# Minibinder design against a helix-turn-helix XRE-family like protein

Target sequence: MKFKNKLREYRKKQKITQSELAEKSGVSRSTIIAIENEKAEVVKTDTLIKLAKALDAEMKAIFFTQCV

Starting binder: SKISKKEIEKLIKENKKILKKYRKKLSDHQLEFYEFVINQLKLFKENPTEESRKFNLIVVEVMRLIVKGKIPPSEGIRKILDKIDKLLNA

All structures and effects on binding here are computational predictions, not measurements.

## 1. H29K + E51D + D85E

In the starting design, our first baseline, binder His29 hydrogen-bonds to target Gln66, and binder Glu51 rests against target Asp46. Binder Asp85 packs on target Glu58, Met59 and Lys60 and hydrogen-bonds to the backbone of the last two.

Together, the substitutions are predicted to disfavor binding, so the baseline stays. Lys29 loses the hydrogen bond, Asp51 puts its negative charge near target Asp46, and Glu85 keeps the backbone bonds but packs only on target Glu58. Any of these could contribute.

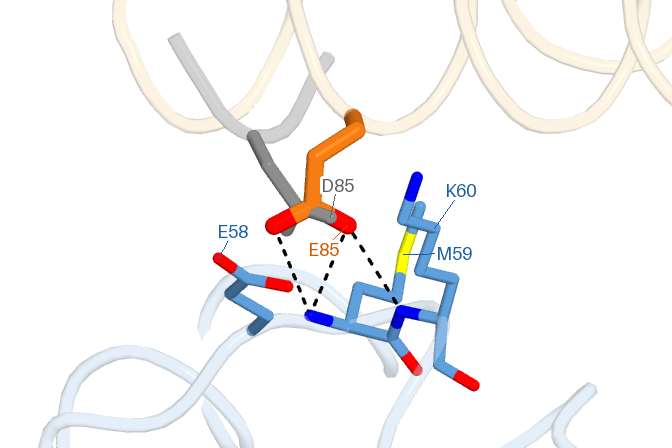
D85E beside target Glu58, Met59 and Lys60, with the old side chain gray, the new one orange and target residues blue. The close-ups each come from a single predicted structure, whose polar contacts are dashed; a bond that most other predictions lack is treated as absent in the text.

## 2. E51A + D85N + L88K

Binder Glu51 and Asp85 change again, along with Leu88, which lies against target Ile49 and Lys53 from helix 4.

This combination weakens predicted binding and is dropped. Ala51 still touches target Asp46. Asn85 hydrogen-bonds to target Glu58 but gives up the backbone bonds, and Lys88 finds no stable contact. Removing charge repulsion apparently cannot make up for the lost bonds and hydrophobic packing.

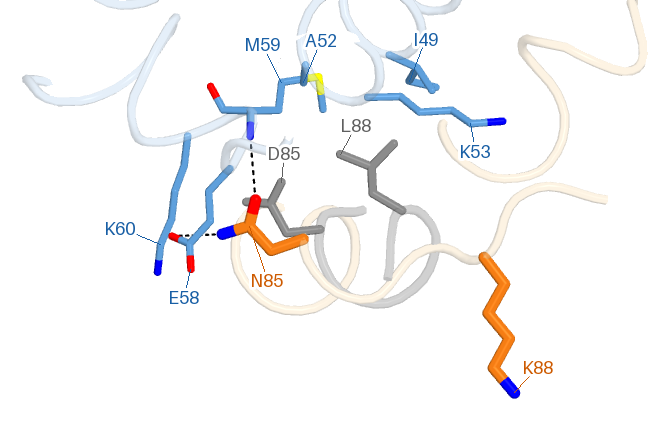
D85N and L88K with target Ile49, Lys53, Glu58, Met59 and Lys60.

## 3. F44Y

Binder Phe44, in helix 2, has no stable contact with the target.

In this binder, F44Y does not appreciably alter predicted binding, and the baseline stands. Tyr44 hydrogen-bonds to target Asp46 and the backbone of target Thr45. These bonds may only replace ones to water.

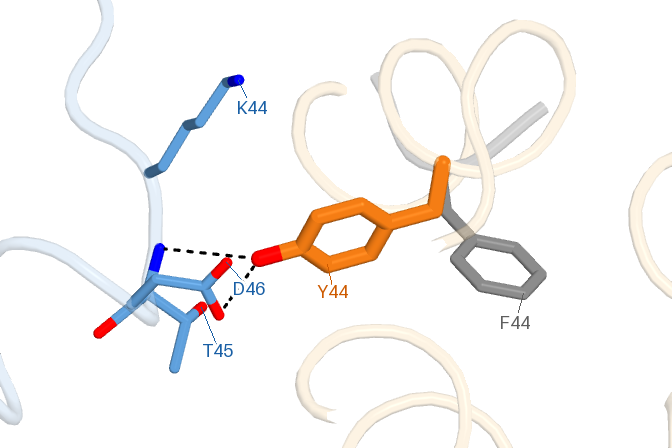
F44Y near target Lys44, Thr45 and Asp46.

## 4. F36N + T49R

Binder Phe36, in helix 2, packs on target Met1, Leu48 and Phe64. Binder Thr49, in a loop, hydrogen-bonds to target Asp46.

The pair is computed to disfavor binding and is not kept. Asn36 trades hydrophobic packing for a hydrogen bond to the backbone of target Val43, a bond that binder Gln40 loses. Arg49 makes no lasting contact, despite a charge complementary to target Asp46. Either substitution could be responsible.

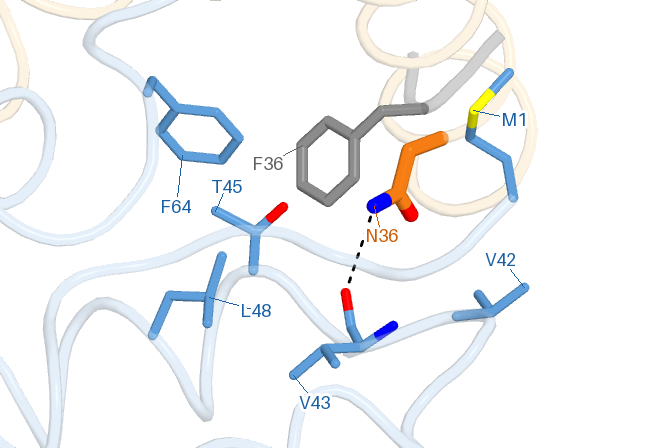
F36N with target Met1, Val43, Leu48 and Phe64.

## 5. I84V + N89K

Binder Ile84, in helix 4, packs on target Ile49 and Met59, while binder Asn89, near the chain's end, has no steady partner.

These substitutions strengthen predicted binding and become the baseline. The smaller Val84 keeps both contacts, and Lys89 grazes target Glu58. A positive charge near that acid may help, though neither substitution is tested alone.

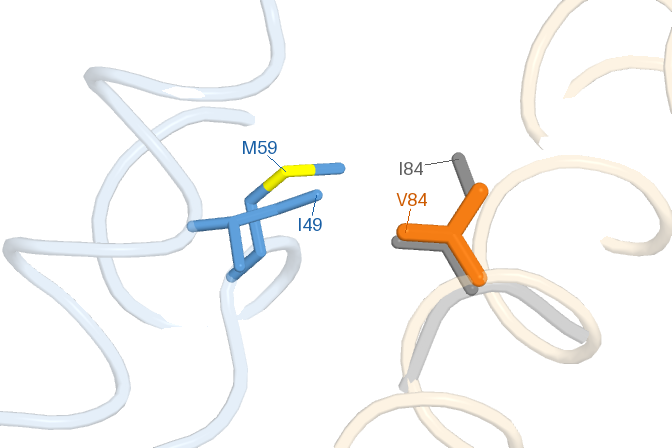
I84V against target Ile49 and Met59.

## 6. F33V + N39Q

In helix 2, binder Phe33 packs on target Phe64 and Cys67, and binder Asn39 just brushes target Val42.

The pair sharply reduces predicted binding and is discarded. The complex cannot be modelled with confidence, so no new contacts can be assigned. Loss of the aromatic ring is a plausible cause, but N39Q may share the blame.

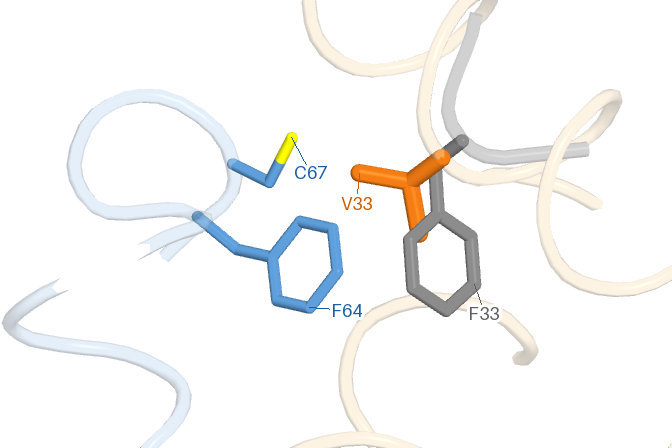
F33V with target Phe64 and Cys67.

## 7. F55L

Binder Phe55, in helix 3, rests on target Thr45.

F55L is predicted to strongly disfavor binding, so Phe55 stays. No reliable binding arrangement emerges. One modest contact hardly explains so large an effect; the ring may also support the binder's own helix packing.

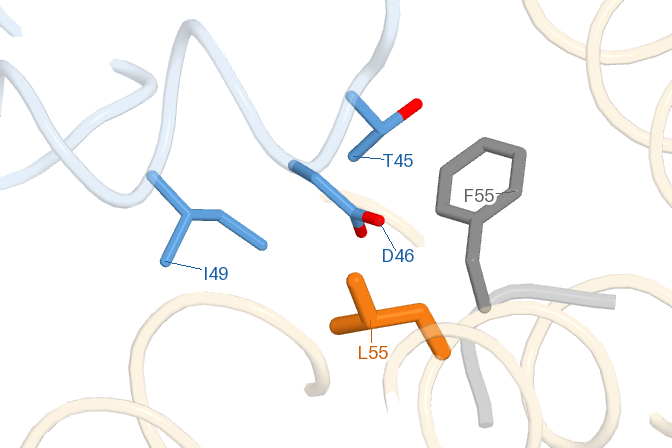
F55L near target Thr45, Asp46 and Ile49.

## 8. D28E + E46K + L88F

Binder Asp28 and Glu46, both in helix 2, make no stable target contact. Binder Leu88 packs on target Ile49 and Lys53.

The three substitutions strengthen predicted binding and are carried forward. Phe88 packs on target Ile49 alone, while Glu28 and Lys46 remain unengaged. Elsewhere, binder Asn39 and Leu43 gain packing on target Val42 and Lys44, respectively, and binder Thr49 regains its hydrogen bond to target Asp46. The larger hydrophobic face or the charge reversal may help seat the binder, but their effects cannot be separated.

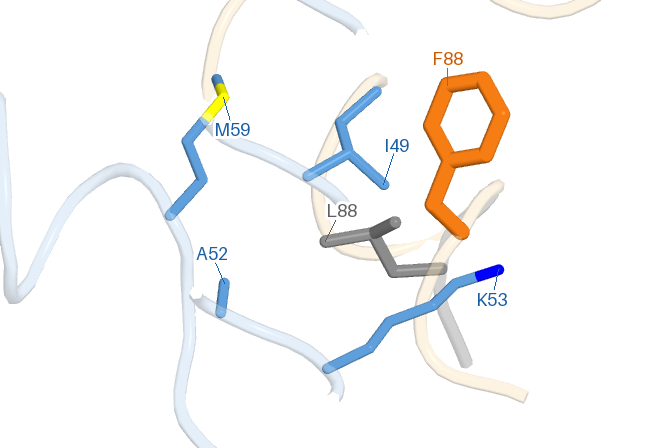
L88F with target Ile49, Ala52, Lys53 and Met59.

## 9. F44Y

The substitution from step 3 returns on the new baseline, where binder Phe44 still has no steady target contact.

Again, F44Y does not noticeably alter predicted binding and is left out. This time Tyr44 forms no stable contact, suggesting that its earlier hydrogen bonds are incidental.

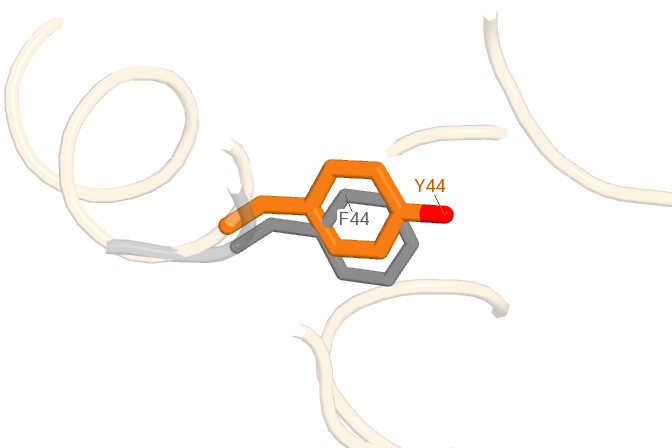
F44Y, with no target residue close enough to draw.

## 10. L43I

Binder Leu43, in helix 2, lies against target Val42 and Lys44.

L43I has an essentially neutral influence on predicted binding, so the baseline holds. Ile43 keeps both contacts, although binder Asn39 loses target Val42. This patch seems to accept either branched hydrophobic shape.

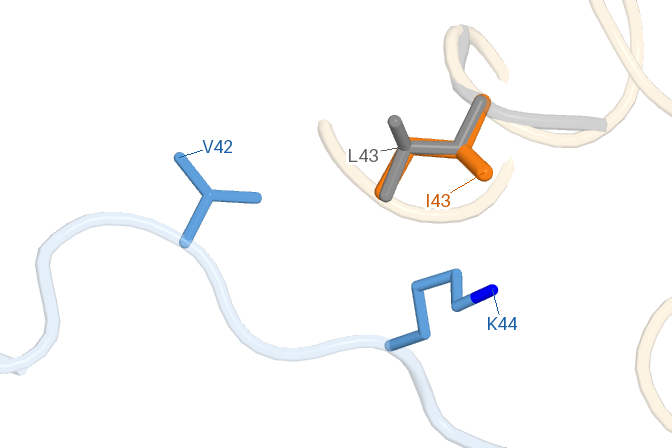
L43I beside target Val42 and Lys44.

## 11. D85Y

Binder Asp85 hydrogen-bonds to the backbone of target Met59 and Lys60, and packs on target Glu58 and Met59 despite sharing the former's charge.

D85Y greatly weakens predicted binding and is rejected. Tyr85 retains only the packing on target Glu58, and binder Gln40 no longer packs on target Thr45. A short carboxylate is well suited to accepting bonds from backbone amides, which a bulky ring probably cannot reproduce. Steps 1 and 2 are consistent with a need for both that length and that chemistry.

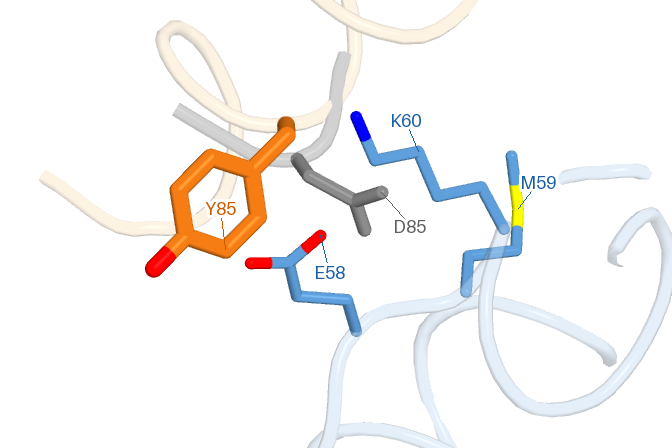
D85Y with target Glu58, Met59 and Lys60.

## 12. F33L

Binder Phe33, which packs on target Phe64 and Cys67, now changes alone.

F33L markedly reduces predicted binding, and the baseline remains. Leu33 touches the same two residues, but contacts shift elsewhere: binder Ile77 loses target Cys67 and binder Leu43 loses target Lys44, while binder Phe36 gains target Met1. A flat aromatic ring probably fills this site in a way that neither leucine nor the valine of step 6 can.

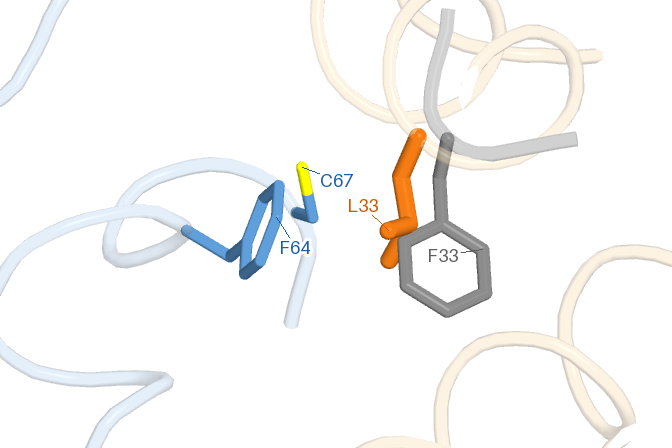
F33L against target Phe64 and Cys67.

## 13. F36A + F88W

Binder Phe36 now packs on target Thr45, Leu48 and Phe64, and binder Phe88 on target Ile49.

The pair is expected to strongly disfavor binding and is set aside. Ala36 has no stable contact, and binder Gln40 loses its bond to the backbone of target Val43. Trp88 still reaches target Ile49. An emptied hydrophobic site at 36 is a likely cause, though excess bulk at 88 cannot be excluded.

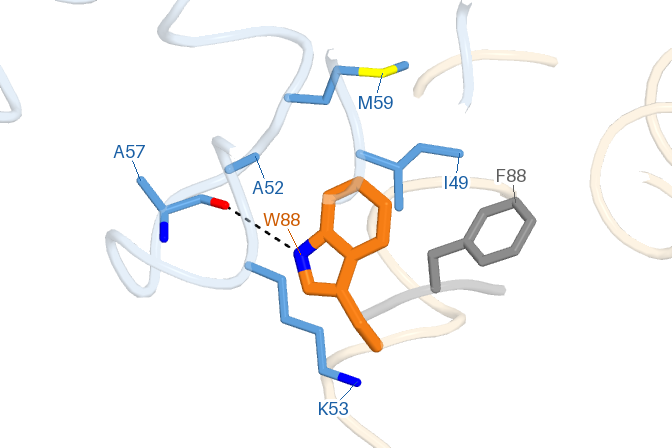
F88W with target Ile49, Ala52, Lys53, Ala57 and Met59.

## 14. F33M + L81I

Binder Phe33 and Leu81 meet target Phe64 from helices 2 and 4. They also touch target Cys67 and Lys60, respectively.

These substitutions severely weaken predicted binding and are not adopted. The modelled complex is too uncertain for contacts to be read. The result fits a need for the ring at 33, leaving the effect of Ile81 unresolved.

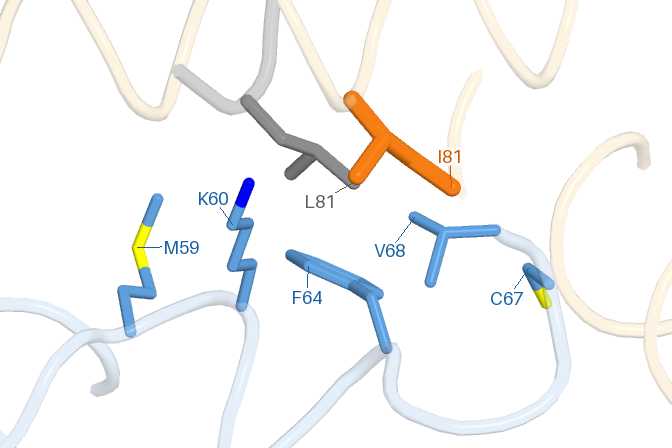
L81I near target Met59, Lys60, Phe64 and Cys67.

## 15. V60A

Binder Val60, in helix 3, makes no stable contact with the target.

V60A boosts predicted binding and joins the baseline. Ala60 makes none either, and binder Asn39 loses its packing on target Val42, so the contacts do not explain the gain. Alanine may favor the helix or let the bundle settle more closely.

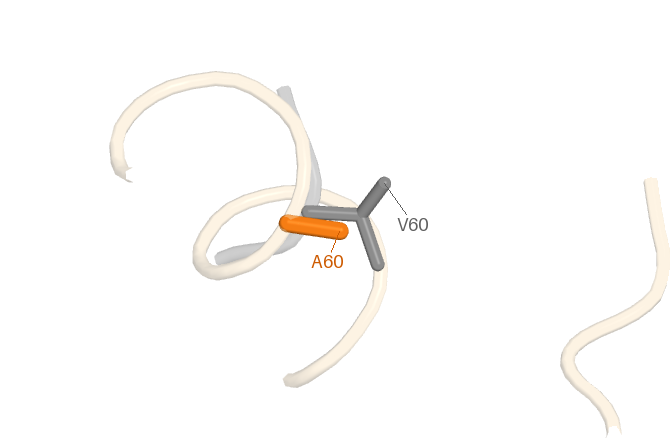
V60A, with no target residue near enough to draw.

## 16. F36L + E51S

Binder Phe36 packs on target Thr45, Leu48 and Phe64. Binder Glu51 sits against the like-charged target Asp46.

The pair has a roughly neutral influence on predicted binding, so the baseline is retained. Leu36 keeps only target Phe64, while Ser51 replaces repulsion with a hydrogen bond to target Asp46. Binder Lys89 gains a salt bridge to target Asp56, but binder Phe33 loses target Cys67. Polar gains may offset reduced packing, or leucine may simply be hydrophobic enough here.

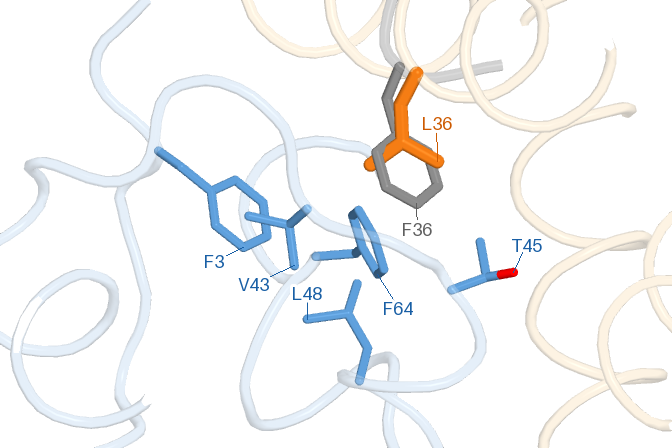
F36L with target Thr45, Leu48 and Phe64.

## What this target wants from a binder

The best design is the baseline from step 15, carrying D28E + E46K + V60A + I84V + L88F + N89K. It is predicted to bind far better than the start, with a confidently modelled interface.

Final binder: SKISKKEIEKLIKENKKILKKYRKKLSEHQLEFYEFVINQLKLFKKNPTEESRKFNLIVAEVMRLIVKGKIPPSEGIRKILDKVDKLFKA

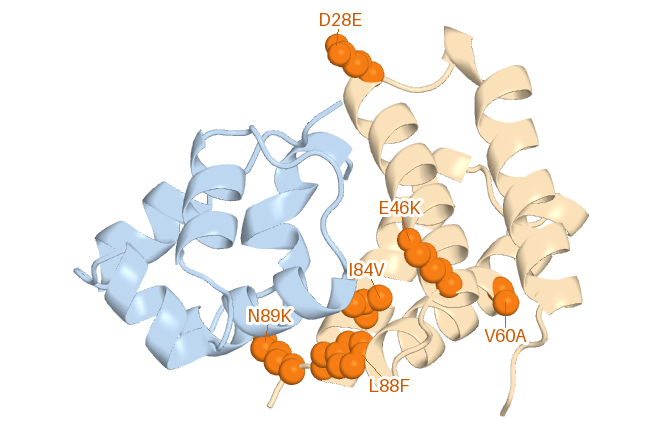
The final complex, with the target pale blue, the binder pale orange and side chains that differ from the start as orange spheres.

The predictions favor hydrophobic coverage of target Phe64 by binder positions 33, 36 and 81. Position 33 prefers phenylalanine, and 36 appears to need a sizeable hydrophobic residue, with leucine tolerated alongside E51S. Binder Phe55 against target Thr45 is also worth keeping, and Val84 and Phe88 suit target Met59 and Ile49.

Among polar contacts, the predictions favor binder Asp85 bonding to the backbone of target Met59 and Lys60, even with an acid next door. The best design also keeps binder Gln40 on the backbone of target Val43 and Thr45, binder Thr49 on target Asp46, binder His29 on target Gln66, and a salt bridge from binder Asp82 to target Lys60, though none is tested in isolation.

The predictions argue against aliphatic replacements at binder positions 33 and 55, a bulky ring at 85 and, less certainly, small or polar residues at 36 and lysine at 88. Binder positions 43 and 44 tolerate conservative changes without gain, while a residue with no target contact, such as 60, can still improve predicted binding.